# Nanobody mutations at the surface of a Bacillales DNA replication protein

The nanobody studied here covers a patch of helices and loops on a DNA replication protein from Bacillales. This surface combines nonpolar side chains, exposed backbone groups and charged residues, among them several arginines.

Target sequence, which may be one domain of the protein: MISSILDLSNHFECAQGCVDGFILDGWTARECVCQQQRRLNARLQHAMIPEEFERATFAQYRTETSVQANMLKCMQRYLNQFAELLPQQQNGFGFMAAYGESRLRELKGAARAQAKAQHNNFGLGKTHLQIAAAKELIRRGFAVFCISDVAFMDELSRARAYNDDGVAVSRLLESAIRSDVLVWDDIGKAKPSDYRLDMYYQIINERYKAKRPIIFSSNEDSETLSERIGDAAASRLLGMARGNTFTVEGKDFRLTGGERA

Starting nanobody: QVQLQESGGGLVQAGGSLRLSCAASGSISSIDTMGWYRQAPGKQREFVAISRGSYTEYAGSVKGRFTISRDNAKNTVYLQMNSLEPEDTAVYYCNVRVGGDNYWGQGTQVTVSA

Computed backbone of the complex, before any changes:
């Protein structure tokens, strides 16, 4: 049997012939040894991992460039330190751009094309590494919740309009706030609004207060991220990831340990 | 609100053993993670061991000598410490996570004499 330490599968069949994780023994039922695997599979299902990333593992991450190799090493190092970091305020992790995407949007014509060529971060696989990390933390027994910024903020906006006394909004927020680990892909990508700024602050501030880690990626830099998600939310997010925020720009990779409080 | 009570610390000679206990009480809905951390004088608090479901992890410096275990019926976590070395001298802290909320004990002193 070939075992992959970093490759969690959604498929599971119990070799013991139990019934839903229980072995009937006369008048009693006891837990099958497979119950740990069933709990693992439930955590995988609840994590909301996108279908296109179901098989994302560290082993499958392509390291064609030194930047990609460094990104992999940094994520693996973070996970190796995770138990040490977990009870601390600074228990997060982040990938950011050196030159924020919002800055590119402000340029016109040839200047914009030139800046895009110079600051190209496309195709580095930040999402792949985030999902691989999520799967490893799920294997360790953590409840992980994965969101894509645009999709999640759109869902919050739609849920706001339901005639349900805020129940749908509350459920979405509870999932993002109360998971052991929140994986937030491409934070700052959604179009800002007063409502969305409030939602960023509420989620990030509650996690900050409870020391619940956030593993994030953004195509913004620290200044433009503040503009997109709000100063207080950005300050807390970056503060949580102090020492584990990595700035990525093409062939240039830097550790940015910085409390942008 | 969760309260933690550590016990089992003390003075022991090198090569000896101690067993630490940490009992959790209060508003306990479900204990997710139980762990041990330690802080030697003049040093930062460092990870010792963590237990979460069937997952256990140990700091490299204690692996093979220390064993974490838990009794879920009593909401208690244990740290069996064997083959103790003077470098193990520290205040040992219990850490418990309940529903993602993080709780610390007051600490118990472990002193290992040469």
């Amino acid at each position: 049997m070939i075992s992959s330490i970093l490759d969690l599968s959604n498929h599971f069949e119990c070799a013991q012939g139990c019934v839903d994780g229980f072995i009937l023994d006369g008048w009693t039922a006891r837990e099958c040894v497979c119950q740990q695997q069933r709990r693992l599979n439930a955590r995988l299902q609840h994590a909301m991992i996108p279908e296109e990333f179901e098989r994302a593992t560290f082993a499958q991450y392509r390291t064609e460039t030194s930047v990609q190799a460094n990104m992999l090493k940094c994520m693996q190092r973070y996970l190796n330190q995770f138990a040490e970091l977990l009870p601390q305020q600074q228990n997060g992790f982040g990938f950011m751009a050196a030159y924020g995407e919002s800055r590119l949007r402000e340029l016109k014509g040839a200047a914009r094309a030139q800046a895009k060529a110079q600051h190209n971060n496309f195709g580095l696989g930040k999402t792949h590494l985030q999902i691989a990390a999520a799967k490893e933390l799920i294997r360790r027994g953590f409840a992980v919740f994965c969101i894509s910024d645009v999709a999640f903020m759109d869902e919050l906006s739609r849920a706001r309009a339901y005639n349900d006394d805020g129940v749908a909004v509350s459920r979405l927020l509870e999932s993002a706030i109360r998971s052991d680990v929140l994986v937030w892909d491409d934070i700052g990508k959604a179009k800002p609004s007063d409502y969305r700024l409030d939602m960023y602050y509420q989620i990030i501030n509650e996690r900050y207060k409870a020391k619940r880690p956030i593993i994030f990626s953004s195509n913004e830099d620290s200044e433009t991220l503040s503009e997109r998600i709000g100063d207080a939310a950005a300050s807390r997010l970056l503060g949580m990831a102090r020492g584990n925020t990595f700035t990525v720009e093409g062939k240039d990779f830097r550790l940015t340990g910085g409390e942008r409080a | 609100q969760v309260q933690l009570q550590e016990s089992g610390g003390g003075l022991v000679q090198a090569g000896g053993s101690l067993r630490l206990s940490c009992a959790a009480s209060g508003s306990i809905s479900s204990i997710d993670t139980m762990g041990w951390y330690r802080q030697a004088p003049g040093k930062q608090r460092e990870f010792v061991a963590i237990s979460r479901g069937s997952y256990t992890e140990y700091a490299g410096s204690v692996k093979g000598r220390f064993t974490i275990s838990r009794d879920n019926a009593k909401n208690t976590v244990y740290l069996q410490m064997n083959s103790l070395e003077p470098e193990d001298t520290a205040v040992y802290y219990c850490n418990v996570r309940v529903g993602g909320d993080n709780y610390w004990g007051q600490g118990t002193q472990v002193t290992v004499s040469a």

All structures and binding changes described here are computational predictions, not experimental observations. Residues are numbered sequentially along each chain, without an antibody numbering scheme.

At the start, the binder's framework residues Tyr37, Phe47 and Trp104 lie over target Ala83, Glu84 and Pro87. Its CDR2 loop reaches the target segment from Arg140 to Phe142, and its CDR3 loop meets target Leu86, Pro87 and Arg212. Each step is made on the best design so far and compared with it.

## Step 1: Glutamate in place of Tyr55

When introduced into this binder, glutamate in place of Tyr55 is predicted to impair binding severely. The CDR2 tyrosine rests against target Arg140. Glutamate might seem a natural partner for arginine, but the mutant cannot be placed reliably on the target. The broad aromatic ring probably supplies packing that a charge cannot replace, and Tyr55 stays.

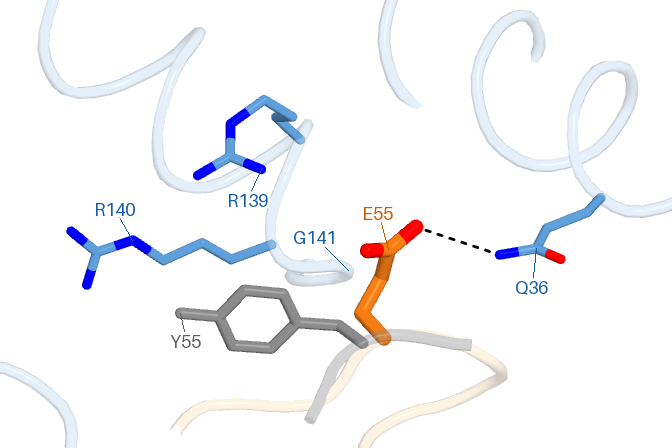
Glutamate (orange) in place of Tyr55 (gray), with target residues in blue, including Arg139 and Arg140. Throughout, dashed lines are the polar contacts of just the one model drawn; some don't hold up in repeat predictions, and the text doesn't count them.

## Step 2: Histidine in place of Arg52

The binder with histidine in place of Arg52 is expected to bind less avidly than the best design so far. This CDR2 arginine lies against target Gly141 and Phe142, hydrogen-bonds to the Gly141 backbone and forms a salt bridge with target Asp180. Histidine, shorter and mostly uncharged, keeps everything except the salt bridge, whose loss is the likely cost. Arg52 stays.

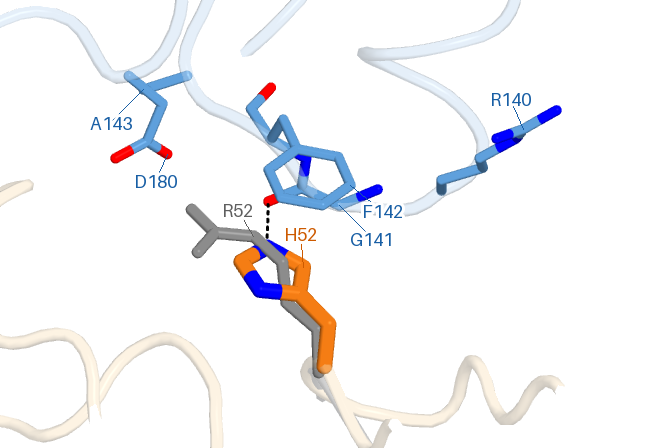
Histidine in place of Arg52, with target Gly141, Phe142 and Asp180.

## Step 3: Asparagine in place of Gly99

For predicted binding, asparagine in place of Gly99 is about neutral. Either residue at this CDR3 position hydrogen-bonds to target Arg212 through its own backbone, so the added side chain appears to contribute little. Glycine is retained.

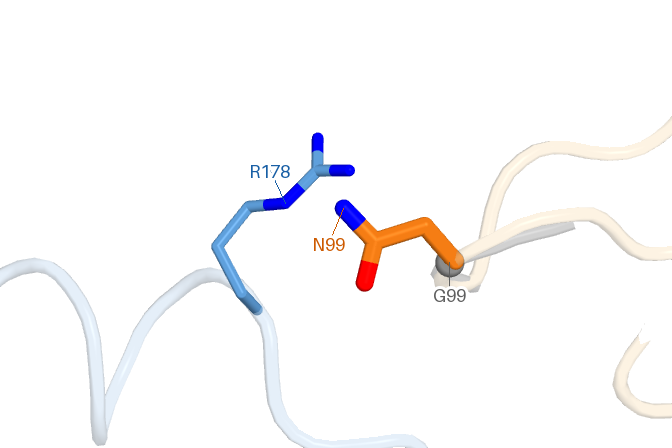
Asparagine in place of Gly99, with target Arg178.

## Step 4: Proline in place of Tyr55 and leucine in place of Glu57

Bearing proline in place of Tyr55 and leucine in place of Glu57, the binder is predicted to bind far less strongly. In CDR2, Tyr55 leans on target Arg140, while Glu57 only grazes target Asn80, Ala83 and Arg140. The double mutant has no dependable bound arrangement and is discarded. Losing the aromatic ring would fit step 1, but proline's rigidity or the leucine may also contribute.

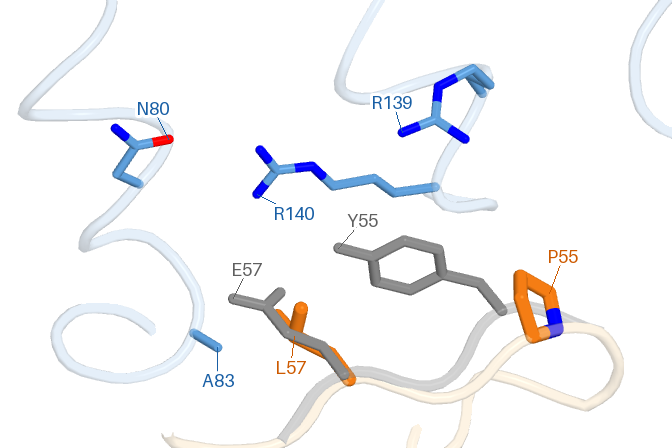
Proline in place of Tyr55 and leucine in place of Glu57, overlaid on the earlier design's pose, with target Asn80, Ala83 and Arg140.

## Step 5: Aspartates in place of Ile28 and Ser54

Introduced together, aspartates in place of Ile28 and Ser54 are a predicted improvement for binding. In CDR2, Asp54 keeps serine's packing against target Gln36 and adds a hydrogen bond to it, a role that suits a carboxylate. Position 28, in CDR1, has no lasting target contact before or after. The new bond is a plausible explanation, but neither mutation is tested alone. Both are carried forward.

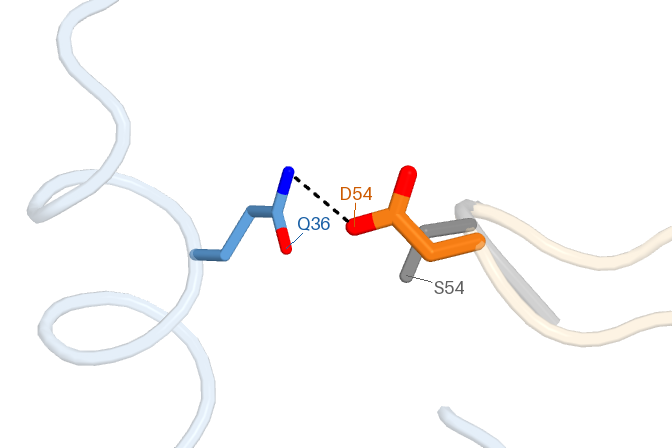
Aspartate in place of Ser54, with target Gln36.

## Step 6: Tyrosine in place of Arg97

As a result of tyrosine in place of Arg97, computed affinity decreases sharply. This CDR3 position still touches target Leu86, but hydrogen bonds disappear between the binder's Phe47 backbone and target Glu84, and between binder Asp54 and target Gln36. Binder Asp101 also loses its salt bridge to target Arg212. Such scattered losses suggest that the bulky ring shifts the whole nanobody. Arg97 stays.

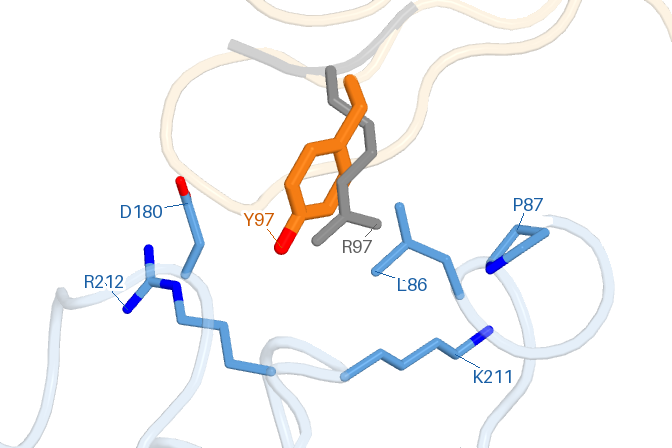
Tyrosine in place of Arg97, with target Leu86, Pro87 and Arg212.

## Step 7: Proline in place of Arg97

When introduced into this binder, proline in place of Arg97 greatly impairs modelled binding. Arginine reaches target Leu86, whereas the proline mutant yields no convincing complex. Proline lacks that reach and may distort the base of CDR3. With tyrosine also faring badly, the position seems to prefer a long, flexible side chain, and arginine is kept.

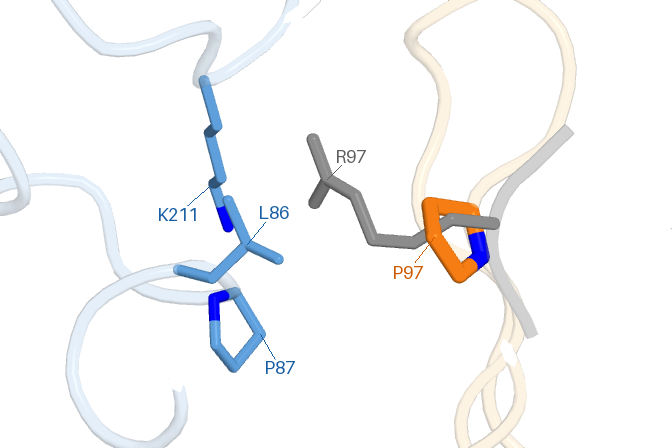
Proline in place of Arg97, with target Leu86, Pro87 and Lys211.

## Step 8: Aspartate in place of Gly53

The binder with aspartate in place of Gly53 is expected to bind more avidly than the best design so far. The CDR2 glycine has no consistent partner. Aspartate settles against target Arg39 and forms salt bridges with it and Arg43, one helical turn away. Engaging this surface apparently outweighs the loss of the hydrogen bond from binder Asp54 to target Gln36. Asp53 is carried forward.

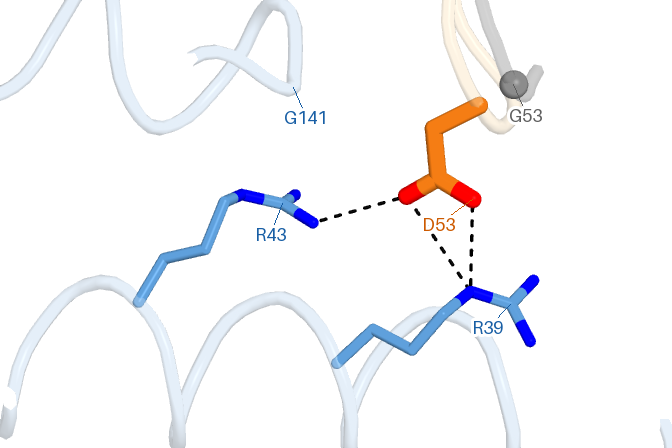
Aspartate in place of Gly53, with target Arg39, Arg43 and Gly141.

## Step 9: Glutamine in place of Asn102

For predicted binding, glutamine in place of Asn102 is beneficial. Both amides sit against target Pro87, and the differences arise elsewhere. Binder Arg97 gains a hydrogen bond to the backbone of target Lys211, and the backbone bond to target Arg212 passes from binder Gly99 to Gly100. Binder Asp32 also no longer sits close to the like-charged target Asp180. The extra methylene may let CDR3 settle more favorably. Gln102 is carried forward.

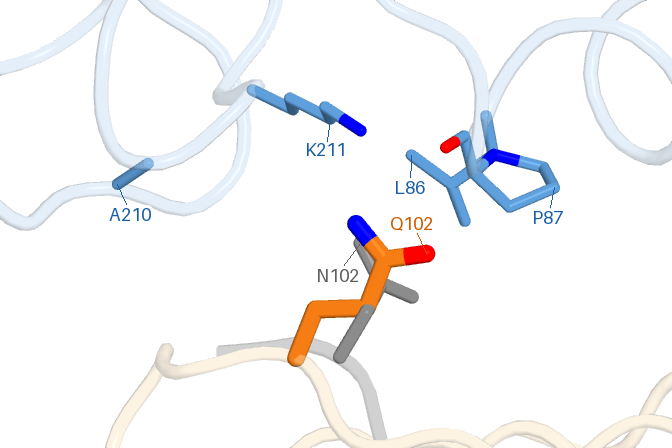
Glutamine in place of Asn102, with target Leu86, Pro87 and Lys211.

## Step 10: Asparagine in place of Asp101

Bearing asparagine in place of Asp101, the binder is predicted to bind with essentially unchanged strength. The salt bridge from this CDR3 position to target Arg212 becomes a hydrogen bond, suggesting that a neutral polar partner is enough. Asp101 stays.

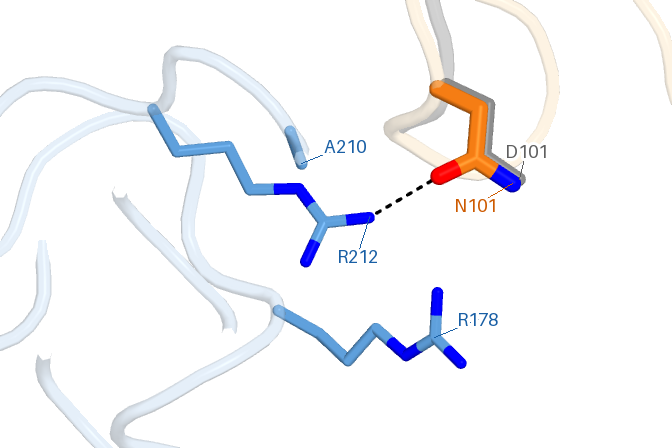
Asparagine in place of Asp101, with target Arg178, Ala210 and Arg212.

## Step 11: Threonine in place of Ile50 and lysine in place of Arg52

Introduced together into CDR2, threonine in place of Ile50 and lysine in place of Arg52 are a predicted setback for binding. Isoleucine fits against target Ala83, which the smaller threonine only brushes. Lysine preserves arginine's contacts, including the salt bridge to target Asp180. Elsewhere, binder Arg97 loses hydrogen bonds to the target backbone at Leu86 and Lys211, and binder Asp32 again approaches Asp180. Either mutation could be responsible, and neither is kept.

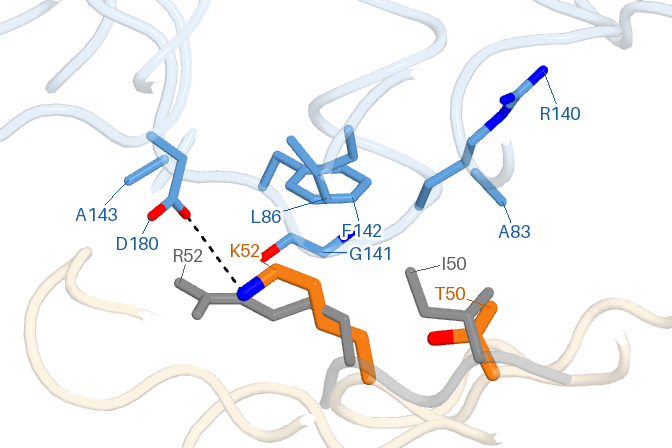
Threonine in place of Ile50 and lysine in place of Arg52, with target Ala83, Gly141, Phe142 and Asp180.

## Step 12: Tyrosine in place of Arg52

As a result of tyrosine in place of Arg52, computed affinity falls steeply. The ring lies along target Arg140, Gly141 and Phe142 but makes neither the Gly141 hydrogen bond nor the Asp180 salt bridge. Binder Arg97 pairs with Asp180 instead, giving up its bonds to the target backbone at Leu86 and Lys211. Binder Ile50 loses its packing against target Ala83, and binder Asp32 nears Asp180. Aromatic packing seems a poor substitute for these polar contacts, and Arg52 stays.

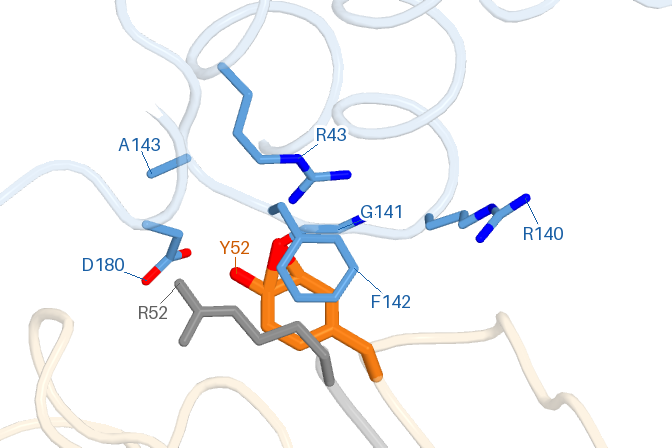
Tyrosine in place of Arg52, with target Arg140, Gly141, Phe142 and Asp180.

## Step 13: Asparagine in place of Asp53

When introduced into this binder, asparagine in place of Asp53 has no appreciable effect on predicted binding. The salt bridges to target Arg39 and Arg43 give way to a hydrogen bond with the backbone of target Gly141, while binder Gly99 loses a backbone bond to target Arg178. Negative charge therefore appears dispensable here, though Asp53 is retained.

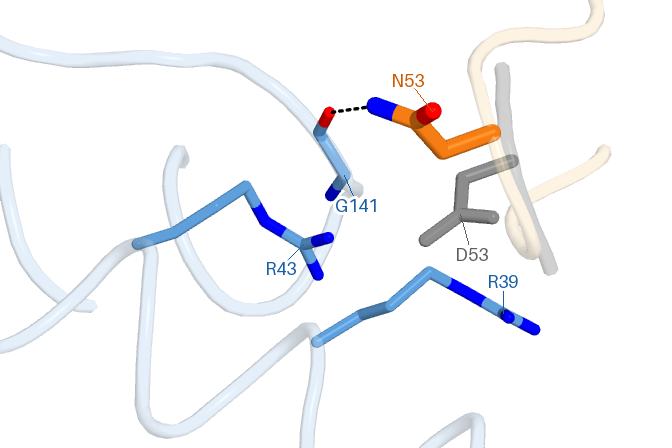
Asparagine in place of Asp53, with target Arg39, Arg43 and Gly141.

## Step 14: Glycine in place of Asp54

The binder with glycine in place of Asp54 is expected to bind about as avidly as the best design so far. By now Asp54 touches target Gln36 and forms a salt bridge with target Arg39, but it also lies near the negative target Glu31. Glycine only skims Gln36. Removing an attraction and a repulsion together may balance out. Asp54 stays.

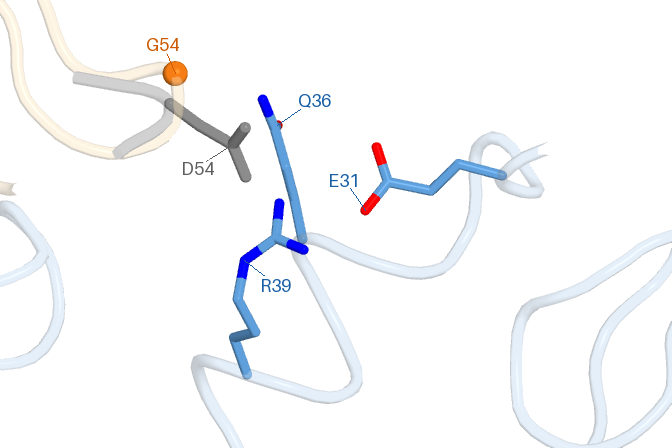
Glycine in place of Asp54, with target Glu31, Gln36 and Arg39.

## Step 15: Glutamate in place of Asp54 and tyrosine in place of Glu57

For predicted binding, glutamate in place of Asp54 together with tyrosine in place of Glu57 is strongly detrimental. Glu54 keeps the contacts with target Gln36 and Arg39 while avoiding Glu31. Binder Glu57 now has a salt bridge to target Arg140, which tyrosine trades for packing and a bond to that residue's backbone. Binder Arg97 loses its bond to the target Leu86 backbone, and binder Asp32 nears target Asp180. The lost salt bridge is a reasonable suspect, but the two effects cannot be separated. Both mutations are dropped.

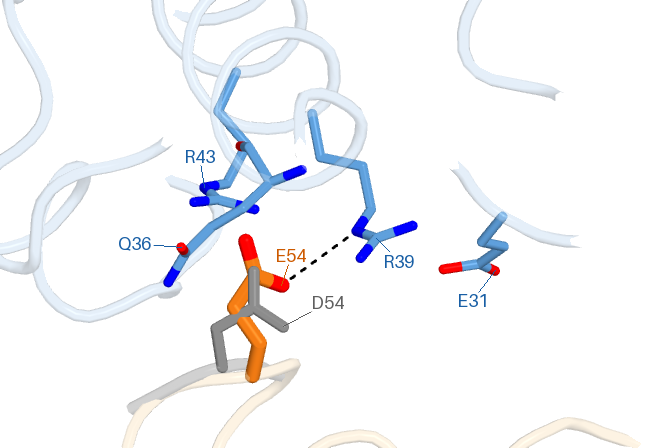
Glutamate in place of Asp54, with target Glu31, Gln36 and Arg39.

## Step 16: Threonine in place of Asp53

Bearing threonine in place of Asp53, the binder is predicted to bind with much the same strength. Threonine rests against target Arg39 without either salt bridge. Since aspartate, asparagine and threonine fare alike, their advantage over glycine may come from contacting the target at all, or from stiffening CDR2. Asp53 stays.

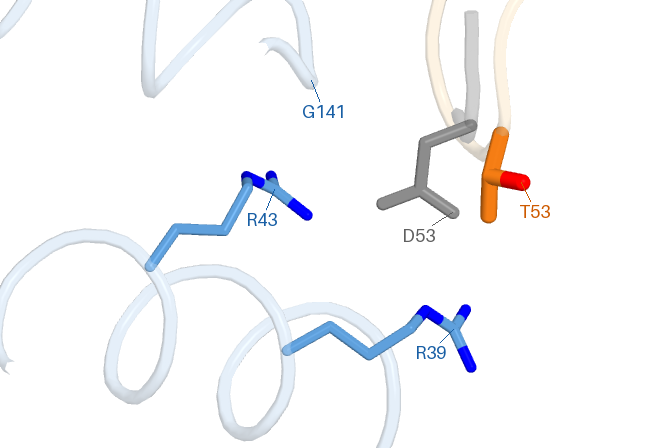
Threonine in place of Asp53, with target Arg39, Arg43 and Gly141.

## Step 17: Glutamate in place of Arg52 and leucine in place of Gly100

Introduced together, glutamate in place of Arg52 and leucine in place of Gly100 are a major setback for predicted binding. No trustworthy bound structure emerges, so only the old contacts offer clues. Glutamate would put a negative charge where arginine pairs with target Asp180. Leucine could disturb CDR3 where the glycine backbone bonds to target Arg212. Their shares are unknown, and neither is kept.

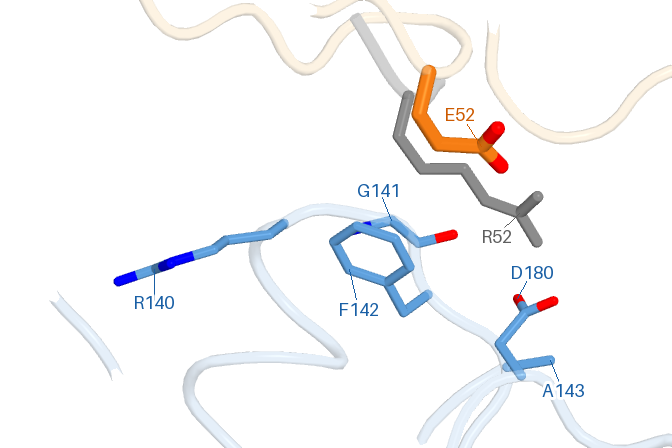
Glutamate in place of Arg52, overlaid on the earlier design's pose, with target Gly141, Phe142 and Asp180.

## The resulting design

The best design overall comes from step 9, with aspartates in place of Ile28, Gly53 and Ser54, and glutamine in place of Asn102. It is predicted to bind far better than the starting nanobody, and its interface is modelled with confidence.

Final sequence: QVQLQESGGGLVQAGGSLRLSCAASGSDSSIDTMGWYRQAPGKQREFVAISRDDYTEYAGSVKGRFTISRDNAKNTVYLQMNSLEPEDTAVYYCNVRVGGDQYWGQGTQVTVSA

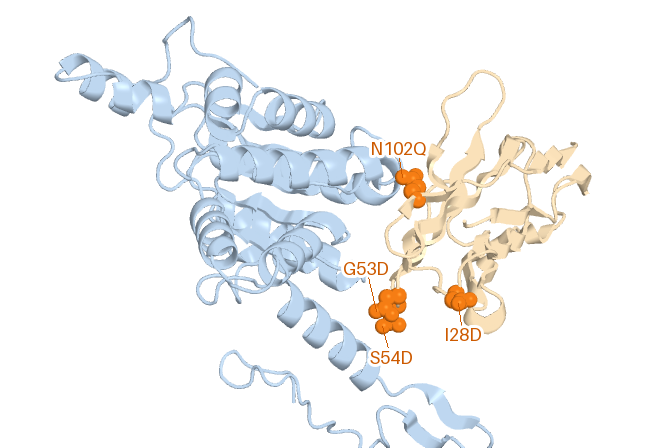
The final complex, with the target in pale blue, the binder in pale orange and the side chains that differ from the start as orange spheres.

## What this target wants from a binder

The predictions favor arginine at binder positions 52 and 97. The first joins target Gly141, Phe142 and Asp180, and the second bonds to the target backbone at Leu86, Ala210 and Lys211. They also favor tyrosine at 55 against target Arg140. Glutamate at 57 and isoleucine at 50 look worth keeping, although each is changed only in double mutants. The framework aromatics Tyr37, Phe47 and Trp104 cover target Ala83, Glu84 and Pro87 but remain untested.

Binder position 53, beside target Arg39, does best with a small polar side chain, charged or not, and position 102 prefers glutamine to asparagine. Glycine at 54 and asparagine at 99 or 101 are tolerated without gain.

The predictions argue against rings at 52 or 97, against removing the aromatic side chain at 55, and against assuming that a nearby target arginine always calls for an acidic partner.